Scientist: This site on a bacterial transcriptional repressor mixes basic, acidic and nonpolar side chains across helix, strand and loop. How does an antibody Fv complement such a patchwork?

The target is: MAATSAHRVSTGERINADAKPGRLQKALENRRVRLTRQRRAILQVMDSAERHLDAGAILDRAQKIDSRVHRVTVYRTIDLLKRYGLIDELDLLHLRGDQHYYESHGPRDHIHVACLRCGKVREFESSLFEQMKAQIERDCNLKITVTRTEIGGYCESCRK

The starting design is: VH: EVQLVESGPSLVKPSQTLSLTCSVTGDSITSGNWNWIRKFPGNKLEFMGYINRFGITFYKPSLKSRISITRDTSKNQYFLQLNSVTAEDTATYYCARSGIGNSGGGGEFHYWGQGTSVTVSS VL: DIQMTQTTSSLSASLGDGITISCRASQDVKDRLNWYQQKPDGTVKLLIYYAILQASGVPSRFSGSGSGTDYSLTISNLEQEDIATYFCQQDWRRPWTFGGGTKLEIK

Predicted complex (target, then binder):
Amino acid sequence: MAATSAHRVSTGERINADAKPGRLQKALENRRVRLTRQRRAILQVMDSAERHLDAGAILDRAQKIDSRVHRVTVYRTIDLLKRYGLIDELDLLHLRGDQHYYESHGPRDHIHVACLRCGKVREFESSLFEQMKAQIERDCNLKITVTRTEIGGYCESCRK
Amino acid sequence: EVQLVESGPSLVKPSQTLSLTCSVTGDSITSGNWNWIRKFPGNKLEFMGYINRFGITFYKPSLKSRISITRDTSKNQYFLQLNSVTAEDTATYYCARSGIGNSGGGGEFHYWGQGTSVTVSS
Amino acid sequence: DIQMTQTTSSLSASLGDGITISCRASQDVKDRLNWYQQKPDGTVKLLIYYAILQASGVPSRFSGSGSGTDYSLTISNLEQEDIATYFCQQDWRRPWTFGGGTKLEIK
Repeated sequence: MAATSAHRVSTGERINADAKPGRLQKALENRRVRLTRQRRAILQVMDSAERHLDAGAILDRAQKIDSRVHRVTVYRTIDLLKRYGLIDELDLLHLRGDQHYYESHGPRDHIHVACLRCGKVREFESSLFEQMKAQIERDCNLKITVTRTEIGGYCESCRK
Repeated sequence: EVQLVESGPSLVKPSQTLSLTCSVTGDSITSGNWNWIRKFPGNKLEFMGYINRFGITFYKPSLKSRISITRDTSKNQYFLQLNSVTAEDTATYYCARSGIGNSGGGGEFHYWGQGTSVTVSS
Repeated sequence: DIQMTQTTSSLSASLGDGITISCRASQDVKDRLNWYQQKPDGTVKLLIYYAILQASGVPSRFSGSGSGTDYSLTISNLEQEDIATYFCQQDWRRPWTFGGGTKLEIK
């Protein structure tokens, strides 16, 4: 079944030891970084998720692929990816400064939508955002080289 | 290798503005986060604020009314202005780079300047 | 703001000994805990970040441990160059905050 529209949460991904290498794994291989089984599990999690997870979530999911993954391996992998510029560490909305997420440095723009109470984050994509960027380039005579769009609110369960 | 050097006056009178410059070599200030930290007499360290790779600032709330951090990317420098200083602003001031790579996140200070001592007195 | 507490303000040890410096956060900082060394000349360098990762060029005798609200820096096989003040710092929630420091002297 094809993935649903951008304003719905993506369906879960299967944990699969035979999964094809993702963008982060290929990028490290191109830089001749040796990939242990544990690091491959971490990269599989990061490549296949909604492109932003905190370190605890990365660890939990990676341990379902390979139970020998330890937090030190997660932090070393995050650190290596940050050093190569392959991921960003996000501090969403700067409103509370209390969660650190990691997102691959990809070509696609999307909007981060966060609940300010429970901290749940989802990604939202829209052709309207692409149209707005095109309008900005025309009307402001500006080439866009960086965007960051974060929207905070309260999810249904947190509005009560 | 990234190097940071603070410069500015060592003595400032009360009620005046303290202005410091951090000169950066070995990397562009359009990469990473660029911070000001001070150490008071008595060894208490205080994070004051930063300017990130996009030019967006964060200020410690208790300083927010008095602090400004700006940059000049053509000179690879960033600046601290602290208005309305008192003797309580006497400290050694450090510039520091936080985070690694172009990620923009993280508050671990990987590179520090040597520090510059500032005394506020009449 | 998150308070960081280093209850030991100074300690003395002999060359070759091991020591442990404690740091407590007023709330869970989710392993976002860093350690710095400030030498007597005022220079500062990062030793440990993410609670447990050694910074570049830091000798293996420096190690970090802990989680939640309780963290430690361990220095084994003390050397003369380890005379310094050691600070913990959290970067979980802005504004980032430091502990009060622990001064190490070597007899």

Colleague: Every structure and binding verdict here comes from computation, with nothing measured. Binder residues carry HC or LC for the heavy or light chain, and unprefixed residues belong to the target. Numbering runs sequentially along each chain, without an antibody scheme.

Scientist: The first candidate combines HC p.Phe54Lys, HC p.His110Asp and LC p.Asp91Val. Of the original residues, only LC Asp91 has a steady contact, a backbone hydrogen bond with target His100. Would swapping the starting design for this improve our hit?

Colleague: No, a large predicted setback. The model cannot place it confidently, so no contacts explain why. The starting design remains the incumbent, our best so far.

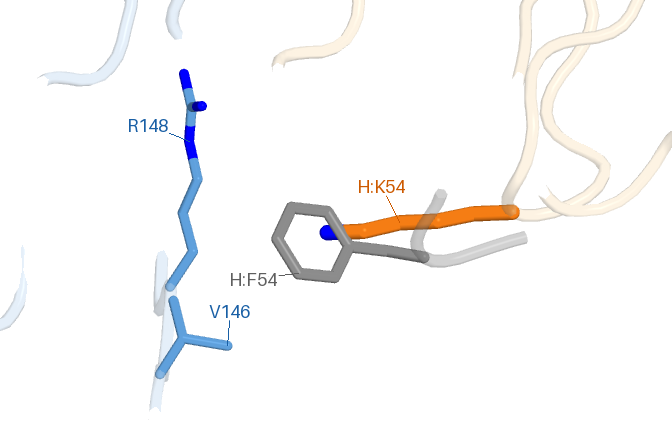
HC p.Phe54Lys near target Val146 and Arg148, with the old side chain gray, the new one orange and target residues blue. Each close-up shows one of several predicted models, with close polar atoms joined by dashes; the discussion ignores those that don't recur across predictions.

Scientist: HC Ser103 rests against Asp88, LC Tyr49 hydrogen-bonds to Asp79, and LC Tyr50 touches Tyr75 and hydrogen-bonds to Lys82. How does binding shift, if at all, with HC p.Ser103Ile, LC p.Tyr49Phe and LC p.Tyr50Trp?

Colleague: Predicted binding shifts sharply downward, with no dependable pose. Losing both tyrosine hydroxyls may cost hydrogen bonds to the charged helix.

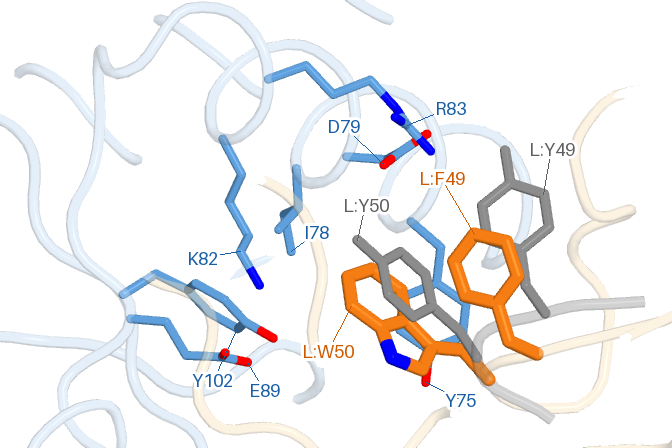
LC p.Tyr50Trp and LC p.Tyr49Phe beside target Tyr75, Asp79 and Lys82.

Scientist: HC Gly106 makes a backbone hydrogen bond with Glu89. LC Leu53 shares Tyr75 with LC Tyr50 and also touches Arg76 and Asp79. If HC p.Gly106Ala, LC p.Tyr50Glu and LC p.Leu53His were the only differences from the incumbent, would binding remain the same?

Colleague: No, it is expected to decrease greatly. The geometry is uncertain, but more polar side chains might cover Tyr75 poorly.

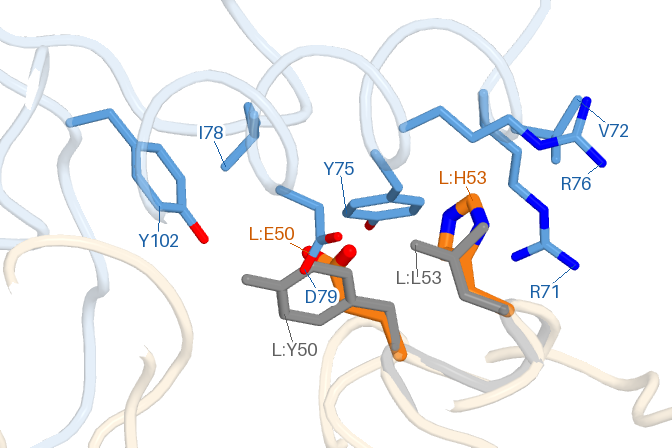
LC p.Tyr50Glu and LC p.Leu53His, overlaid on the earlier pose, near target Tyr75, Arg76 and Asp79.

Scientist: HC Gly104 grazes Glu89, HC Gly105 grazes it and Lys82, and HC Gly106 has that backbone bond. Would adopting HC p.Gly104Lys, HC p.Gly105Arg and HC p.Gly106Tyr improve our hit?

Colleague: No, a major computed setback, without a reliable placement. Replacing three consecutive glycines with bulky residues could crowd or stiffen the loop.

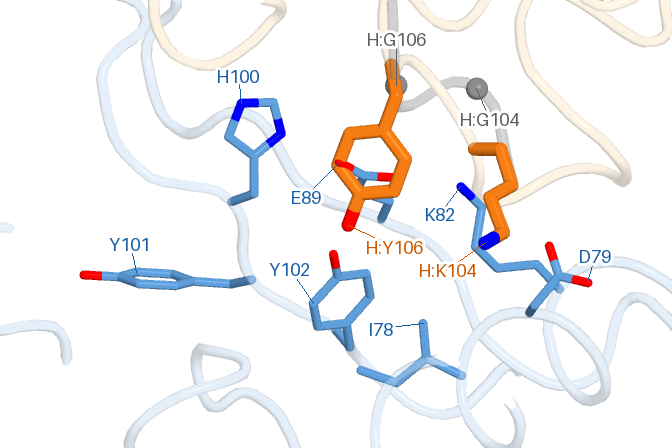
HC p.Gly104Lys and HC p.Gly106Tyr, overlaid on the earlier pose, near target Lys82, Glu89 and His100.

Scientist: HC Gly101 brushes Lys82 and Arg83, HC Ser103 meets Asp88, and LC Trp92 lies along Asp98, Gln99 and His100. Can you tell me how binding shifts with HC p.Gly101Asp, HC p.Ser103Asp and LC p.Trp92Glu?

Colleague: It shifts downward in the prediction. The new contacts are unresolved, though added carboxylates near Asp88 and Asp98 could be repelled.

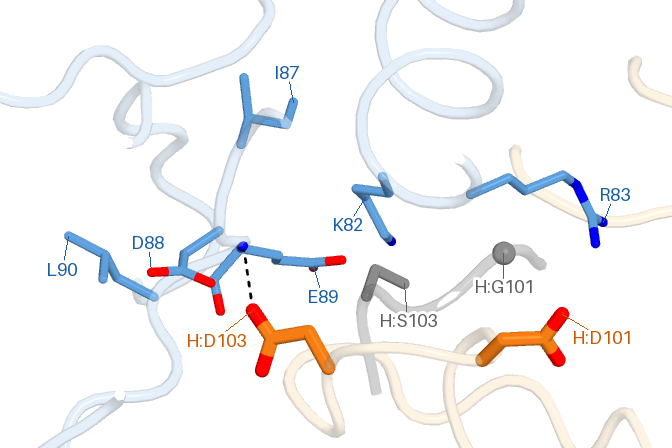
HC p.Ser103Asp and HC p.Gly101Asp with target Lys82, Arg83, Asp88 and Glu89.

Scientist: HC Tyr50 has no steady contact and HC Gly105 only faint ones, while LC Asp31 forms a salt bridge with Arg71 and a hydrogen bond with Tyr75. Given HC p.Tyr50Gly, HC p.Gly105Asn and LC p.Asp31Asn, would binding stay the same?

Colleague: No, modelled binding falls steeply, and the pose is unreliable. Asparagine lacks the charge for that salt bridge, which may contribute.

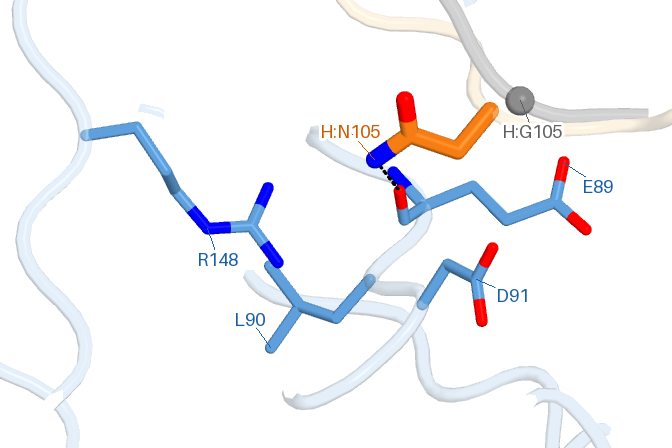
HC p.Gly105Asn near target Glu89, Asp91 and Arg148.

Scientist: Take HC p.Phe54Gln, HC p.Gly106Tyr and LC p.Trp92Leu. The first position has no steady partner, the second bonds to Glu89, and the third covers Asp98 through His100. Would this improve on the incumbent?

Colleague: No, a large predicted setback with no trustworthy structure. Each candidate replacing HC Gly106 has fared badly, suggesting little room for a side chain, though other mutations always accompany it.

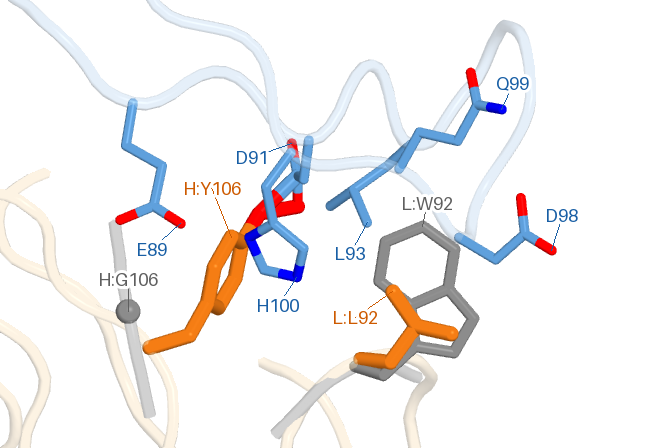
LC p.Trp92Leu and HC p.Gly106Tyr beside target Glu89, Asp98 and His100.

Scientist: LC Arg32 pairs with Glu89, leans on His100 and hydrogen-bonds to Tyr102. LC Asp31 holds Arg71, and HC Gly105 skims the surface. How does binding shift, if at all, with HC p.Gly105Asp, LC p.Asp31Leu and LC p.Arg32Tyr?

Colleague: Far downward, by prediction. No convincing pose emerges, but removing the charges behind two salt bridges is a plausible cause.

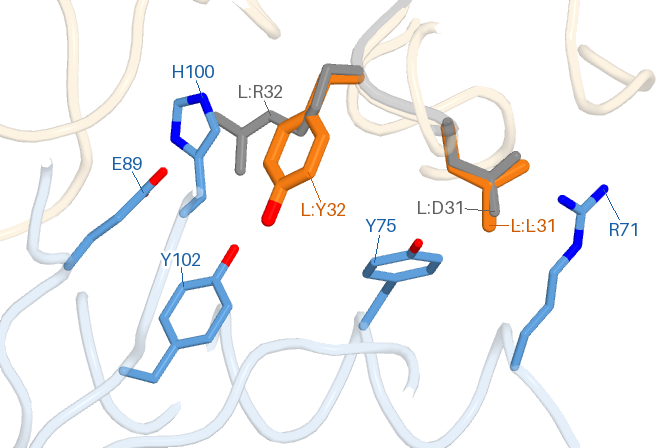
LC p.Arg32Tyr and LC p.Asp31Leu, overlaid on the earlier pose, near target Arg71, Tyr75 and Glu89.

Scientist: HC Arg53 pairs with Asp88, LC Tyr49 bonds to Asp79, and LC Asp91 bonds to His100. If only HC p.Arg53Glu, LC p.Tyr49Arg and LC p.Asp91Gly differed, would binding remain the same?

Colleague: No, computed binding drops greatly. The arrangement is uncertain, although an acid facing Asp88 could turn attraction into repulsion.

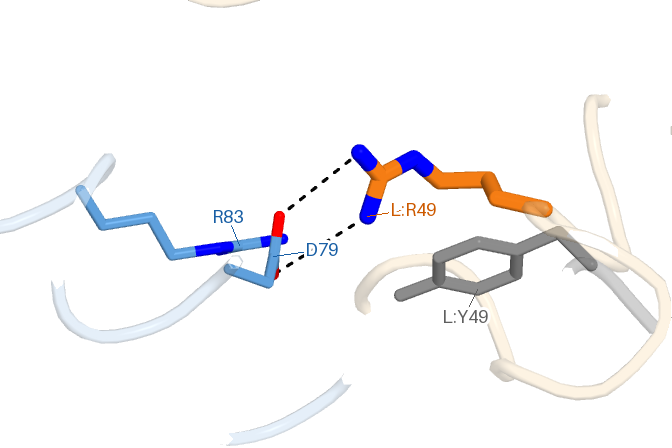
LC p.Tyr49Arg with target Asp79 and Arg83.

Scientist: HC Gly101 skims Lys82 and Arg83, HC Ser103 touches Asp88, and LC Tyr50 engages Tyr75 and Lys82. Would switching to HC p.Gly101Tyr, HC p.Ser103Trp and LC p.Tyr50Lys improve our hit?

Colleague: No, a severe predicted setback, with no settled pose. Loop crowding or a positive charge beside Lys82 might be responsible.

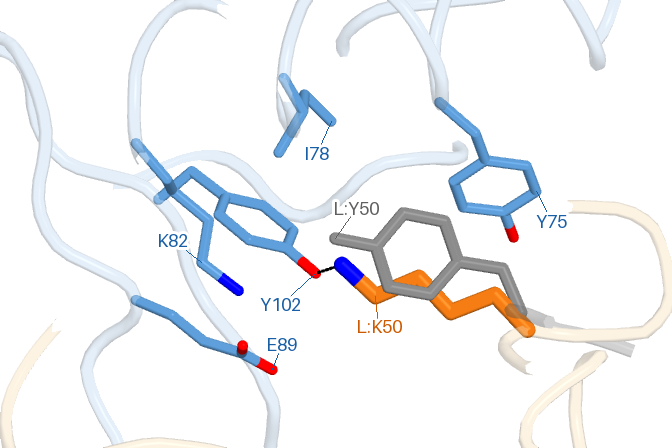
LC p.Tyr50Lys near target Tyr75, Lys82 and Glu89.

Scientist: HC Gly104 hardly reaches Glu89, while LC Trp92 spans Asp98 through His100 and makes a backbone hydrogen bond with the latter. How does binding shift with HC p.Gly104Glu and LC p.Trp92Asn?

Colleague: Predicted binding shifts upward, and this becomes the incumbent. HC Glu104 forms a salt bridge with Arg148, rests on Leu90 and hydrogen-bonds to the backbones of target Glu89 and Asp91, despite nearby Glu150. LC Asn92 keeps the Asp98 contact and His100 bond. HC Asn102 and HC Ser103 gain hydrogen bonds to Glu89, and LC Arg94 gains one to His94. Better anchoring of the heavy-chain loop seems likely, but neither mutation is isolated.

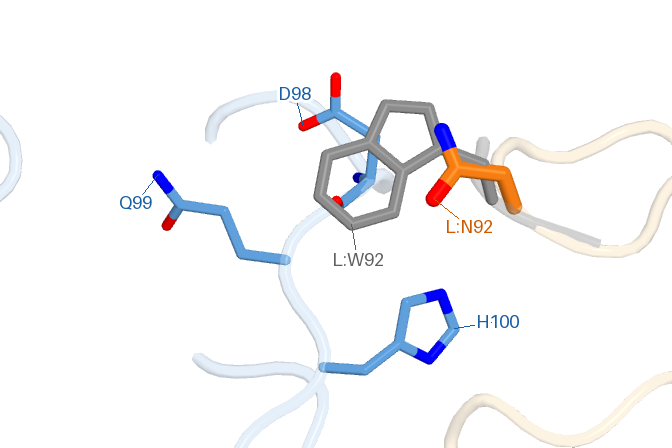
LC p.Trp92Asn beside target Asp98, Gln99 and His100.

Scientist: In this incumbent, HC Ile100 contacts Lys82 and Arg83, LC Tyr50 engages Tyr75 and Lys82, and LC Ile52 touches Arg71 and Val72. With just HC p.Ile100Val, LC p.Tyr50His and LC p.Ile52Val, would binding remain the same?

Colleague: No, it is predicted to increase, so all three carry forward. HC Val100 keeps both partners, LC His50 retains Tyr75 without the Lys82 bond, and LC Val52 sits against Val72 and Tyr75. HC Asn102 also settles against Asp88. Slightly smaller side chains may fit the helix better, and the Lys82 bond appears dispensable here.

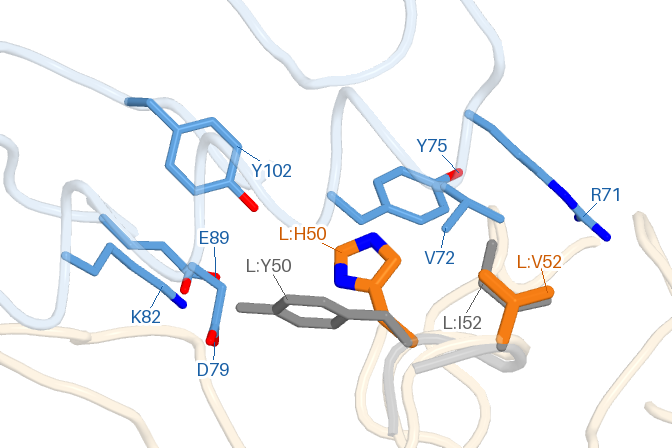
LC p.Ile52Val and LC p.Tyr50His with target Val72, Tyr75 and Lys82.

Scientist: HC Gly105 now brushes target Glu89, Asp91 and His100, and HC Glu108 just reaches Lys82. Would HC p.Gly105Lys with HC p.Glu108Trp improve our hit?

Colleague: No, a large modelled setback. HC Lys105 contacts Glu89 but lies near positive Arg148, and HC Trp108 only grazes Asp79. Despite new light-chain contacts, HC Asn102 loses Asp88 and Glu89. Repulsion and loop rearrangement could both contribute.

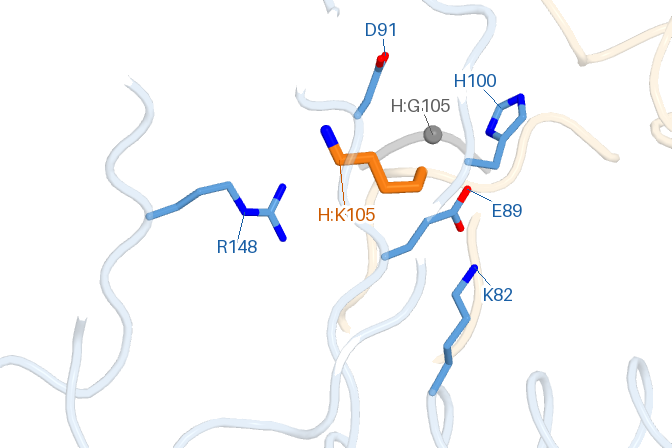
HC p.Gly105Lys near target Glu89, Asp91 and Arg148.

Scientist: HC Val100 touches Lys82 and Arg83, HC Glu104 holds Arg148 and target Glu89 through Asp91, and LC Asn92 bonds to His100. How does binding shift, if at all, with HC p.Val100Gly, HC p.Glu104Gly and LC p.Asn92Tyr?

Colleague: It shifts steeply downward in the model. HC Gly100 scarcely reaches the helix, HC Gly104 has no steady contact, and HC Asn102 loses its partners. LC Tyr92 adds contacts with Asp98 and Gln99, apparently too little to offset the heavy-chain losses.

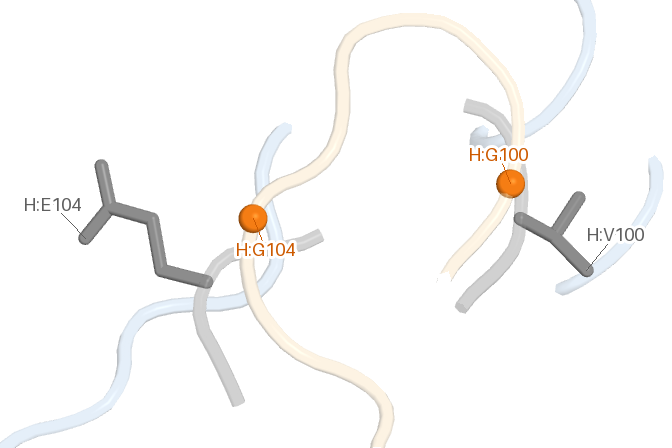
HC p.Glu104Gly and HC p.Val100Gly, with the old binder overlaid on the new pose and no target residue near enough to draw.

Scientist: HC Gly101 grazes Lys82, HC Ser103 hydrogen-bonds to Glu89, and LC Tyr49 to Asp79 and Arg83. If HC p.Gly101Val, HC p.Ser103Asp and LC p.Tyr49Ile were the only differences, would binding stay the same?

Colleague: No, expected binding decreases greatly. HC Val101 gains nothing, HC Asp103 pairs with Lys82 but sits near negative Glu89, and LC Ile49 hardly meets Asp79. HC Asn102 again disengages. Lost hydrogen bonds and repulsion probably outweigh the new salt bridge.

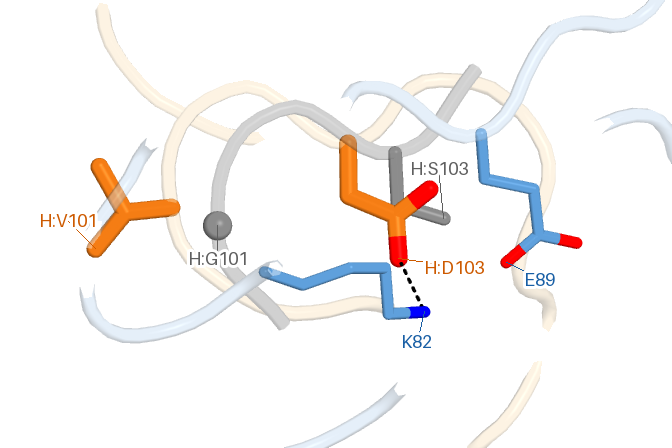
HC p.Ser103Asp and HC p.Gly101Val beside target Lys82 and Glu89.

Scientist: HC Ser31 and HC Tyr50 lack steady contacts, while LC Arg94 pairs with target Asp91 and hydrogen-bonds to His94. Would adopting HC p.Ser31Arg, HC p.Tyr50Phe and LC p.Arg94Phe improve our hit?

Colleague: Yes, a predicted improvement, and all three are kept. Both new phenylalanines close around Leu93, joined by HC Phe58, and LC Phe94 bonds backbone to backbone with Gly97. HC Arg31 has no steady partner. HC Arg53 regains its Asp88 salt bridge, albeit near Arg148. Burying Leu93 may repay the lost polar contacts. HC Asn102 disengages here too, so that loss alone is unlikely to explain the earlier setbacks.

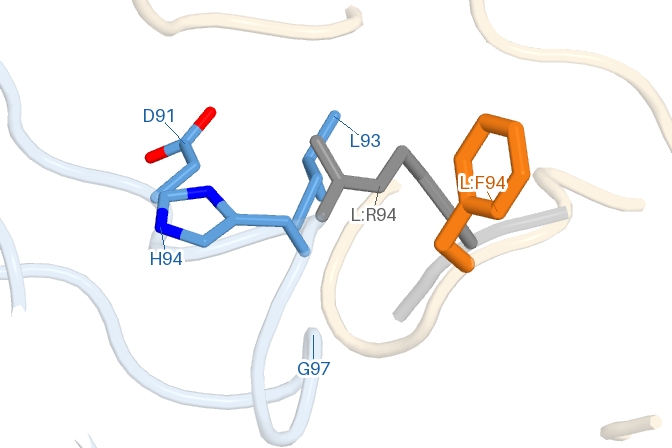
LC p.Arg94Phe with target Asp91, Leu93, His94 and Gly97.

Scientist: Which design comes out best overall?

Colleague: This incumbent, predicted to bind far better than the start. It carries HC p.Ser31Arg, HC p.Tyr50Phe, HC p.Ile100Val, HC p.Gly104Glu, LC p.Tyr50His, LC p.Ile52Val, LC p.Trp92Asn and LC p.Arg94Phe.

Its sequence is: VH: EVQLVESGPSLVKPSQTLSLTCSVTGDSITRGNWNWIRKFPGNKLEFMGFINRFGITFYKPSLKSRISITRDTSKNQYFLQLNSVTAEDTATYYCARSGVGNSEGGGEFHYWGQGTSVTVSS VL: DIQMTQTTSSLSASLGDGITISCRASQDVKDRLNWYQQKPDGTVKLLIYHAVLQASGVPSRFSGSGSGTDYSLTISNLEQEDIATYFCQQDNRFPWTFGGGTKLEIK

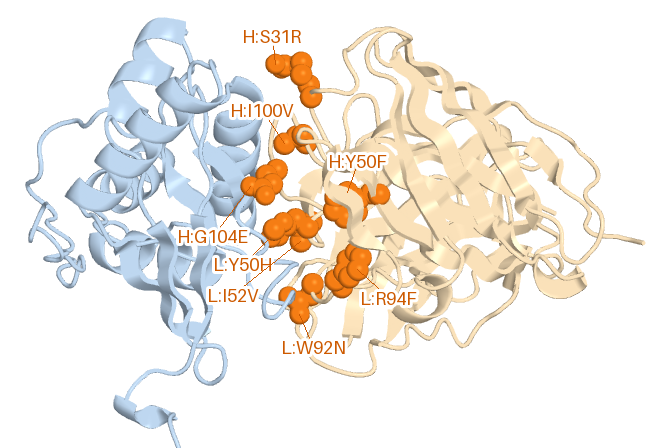
The whole final complex, with the target pale blue, the binder pale orange and side chains that differ from the start as orange spheres.

Scientist: What does this target want from a binder?

Colleague: The predictions favor locally matched charges: LC Asp31 against Arg71, LC Arg32 against Glu89, HC Arg53 against Asp88 and HC Glu104 against Arg148. Along the helix, they favor moderately sized side chains at HC Val100, LC His50, LC Val52 and LC Leu53, plus the hydroxyl of LC Tyr49 for Asp79 and Arg83. Target Leu93 suits an aromatic enclosure of HC Phe50, HC Phe58, LC Phe94 and LC Trp96. Small residues at HC Ser103, HC Gly105 and HC Gly106 hydrogen-bond around Glu89, while polar LC Asn92 engages His100.

The mutations come in groups, so individual preferences remain inferences. Still, the predictions argue against enlarging HC Gly105 or HC Gly106, putting an acid or bulk at HC Ser103, charging LC position 50, or stripping the polar groups from LC Asp31, LC Arg32 and LC Tyr49.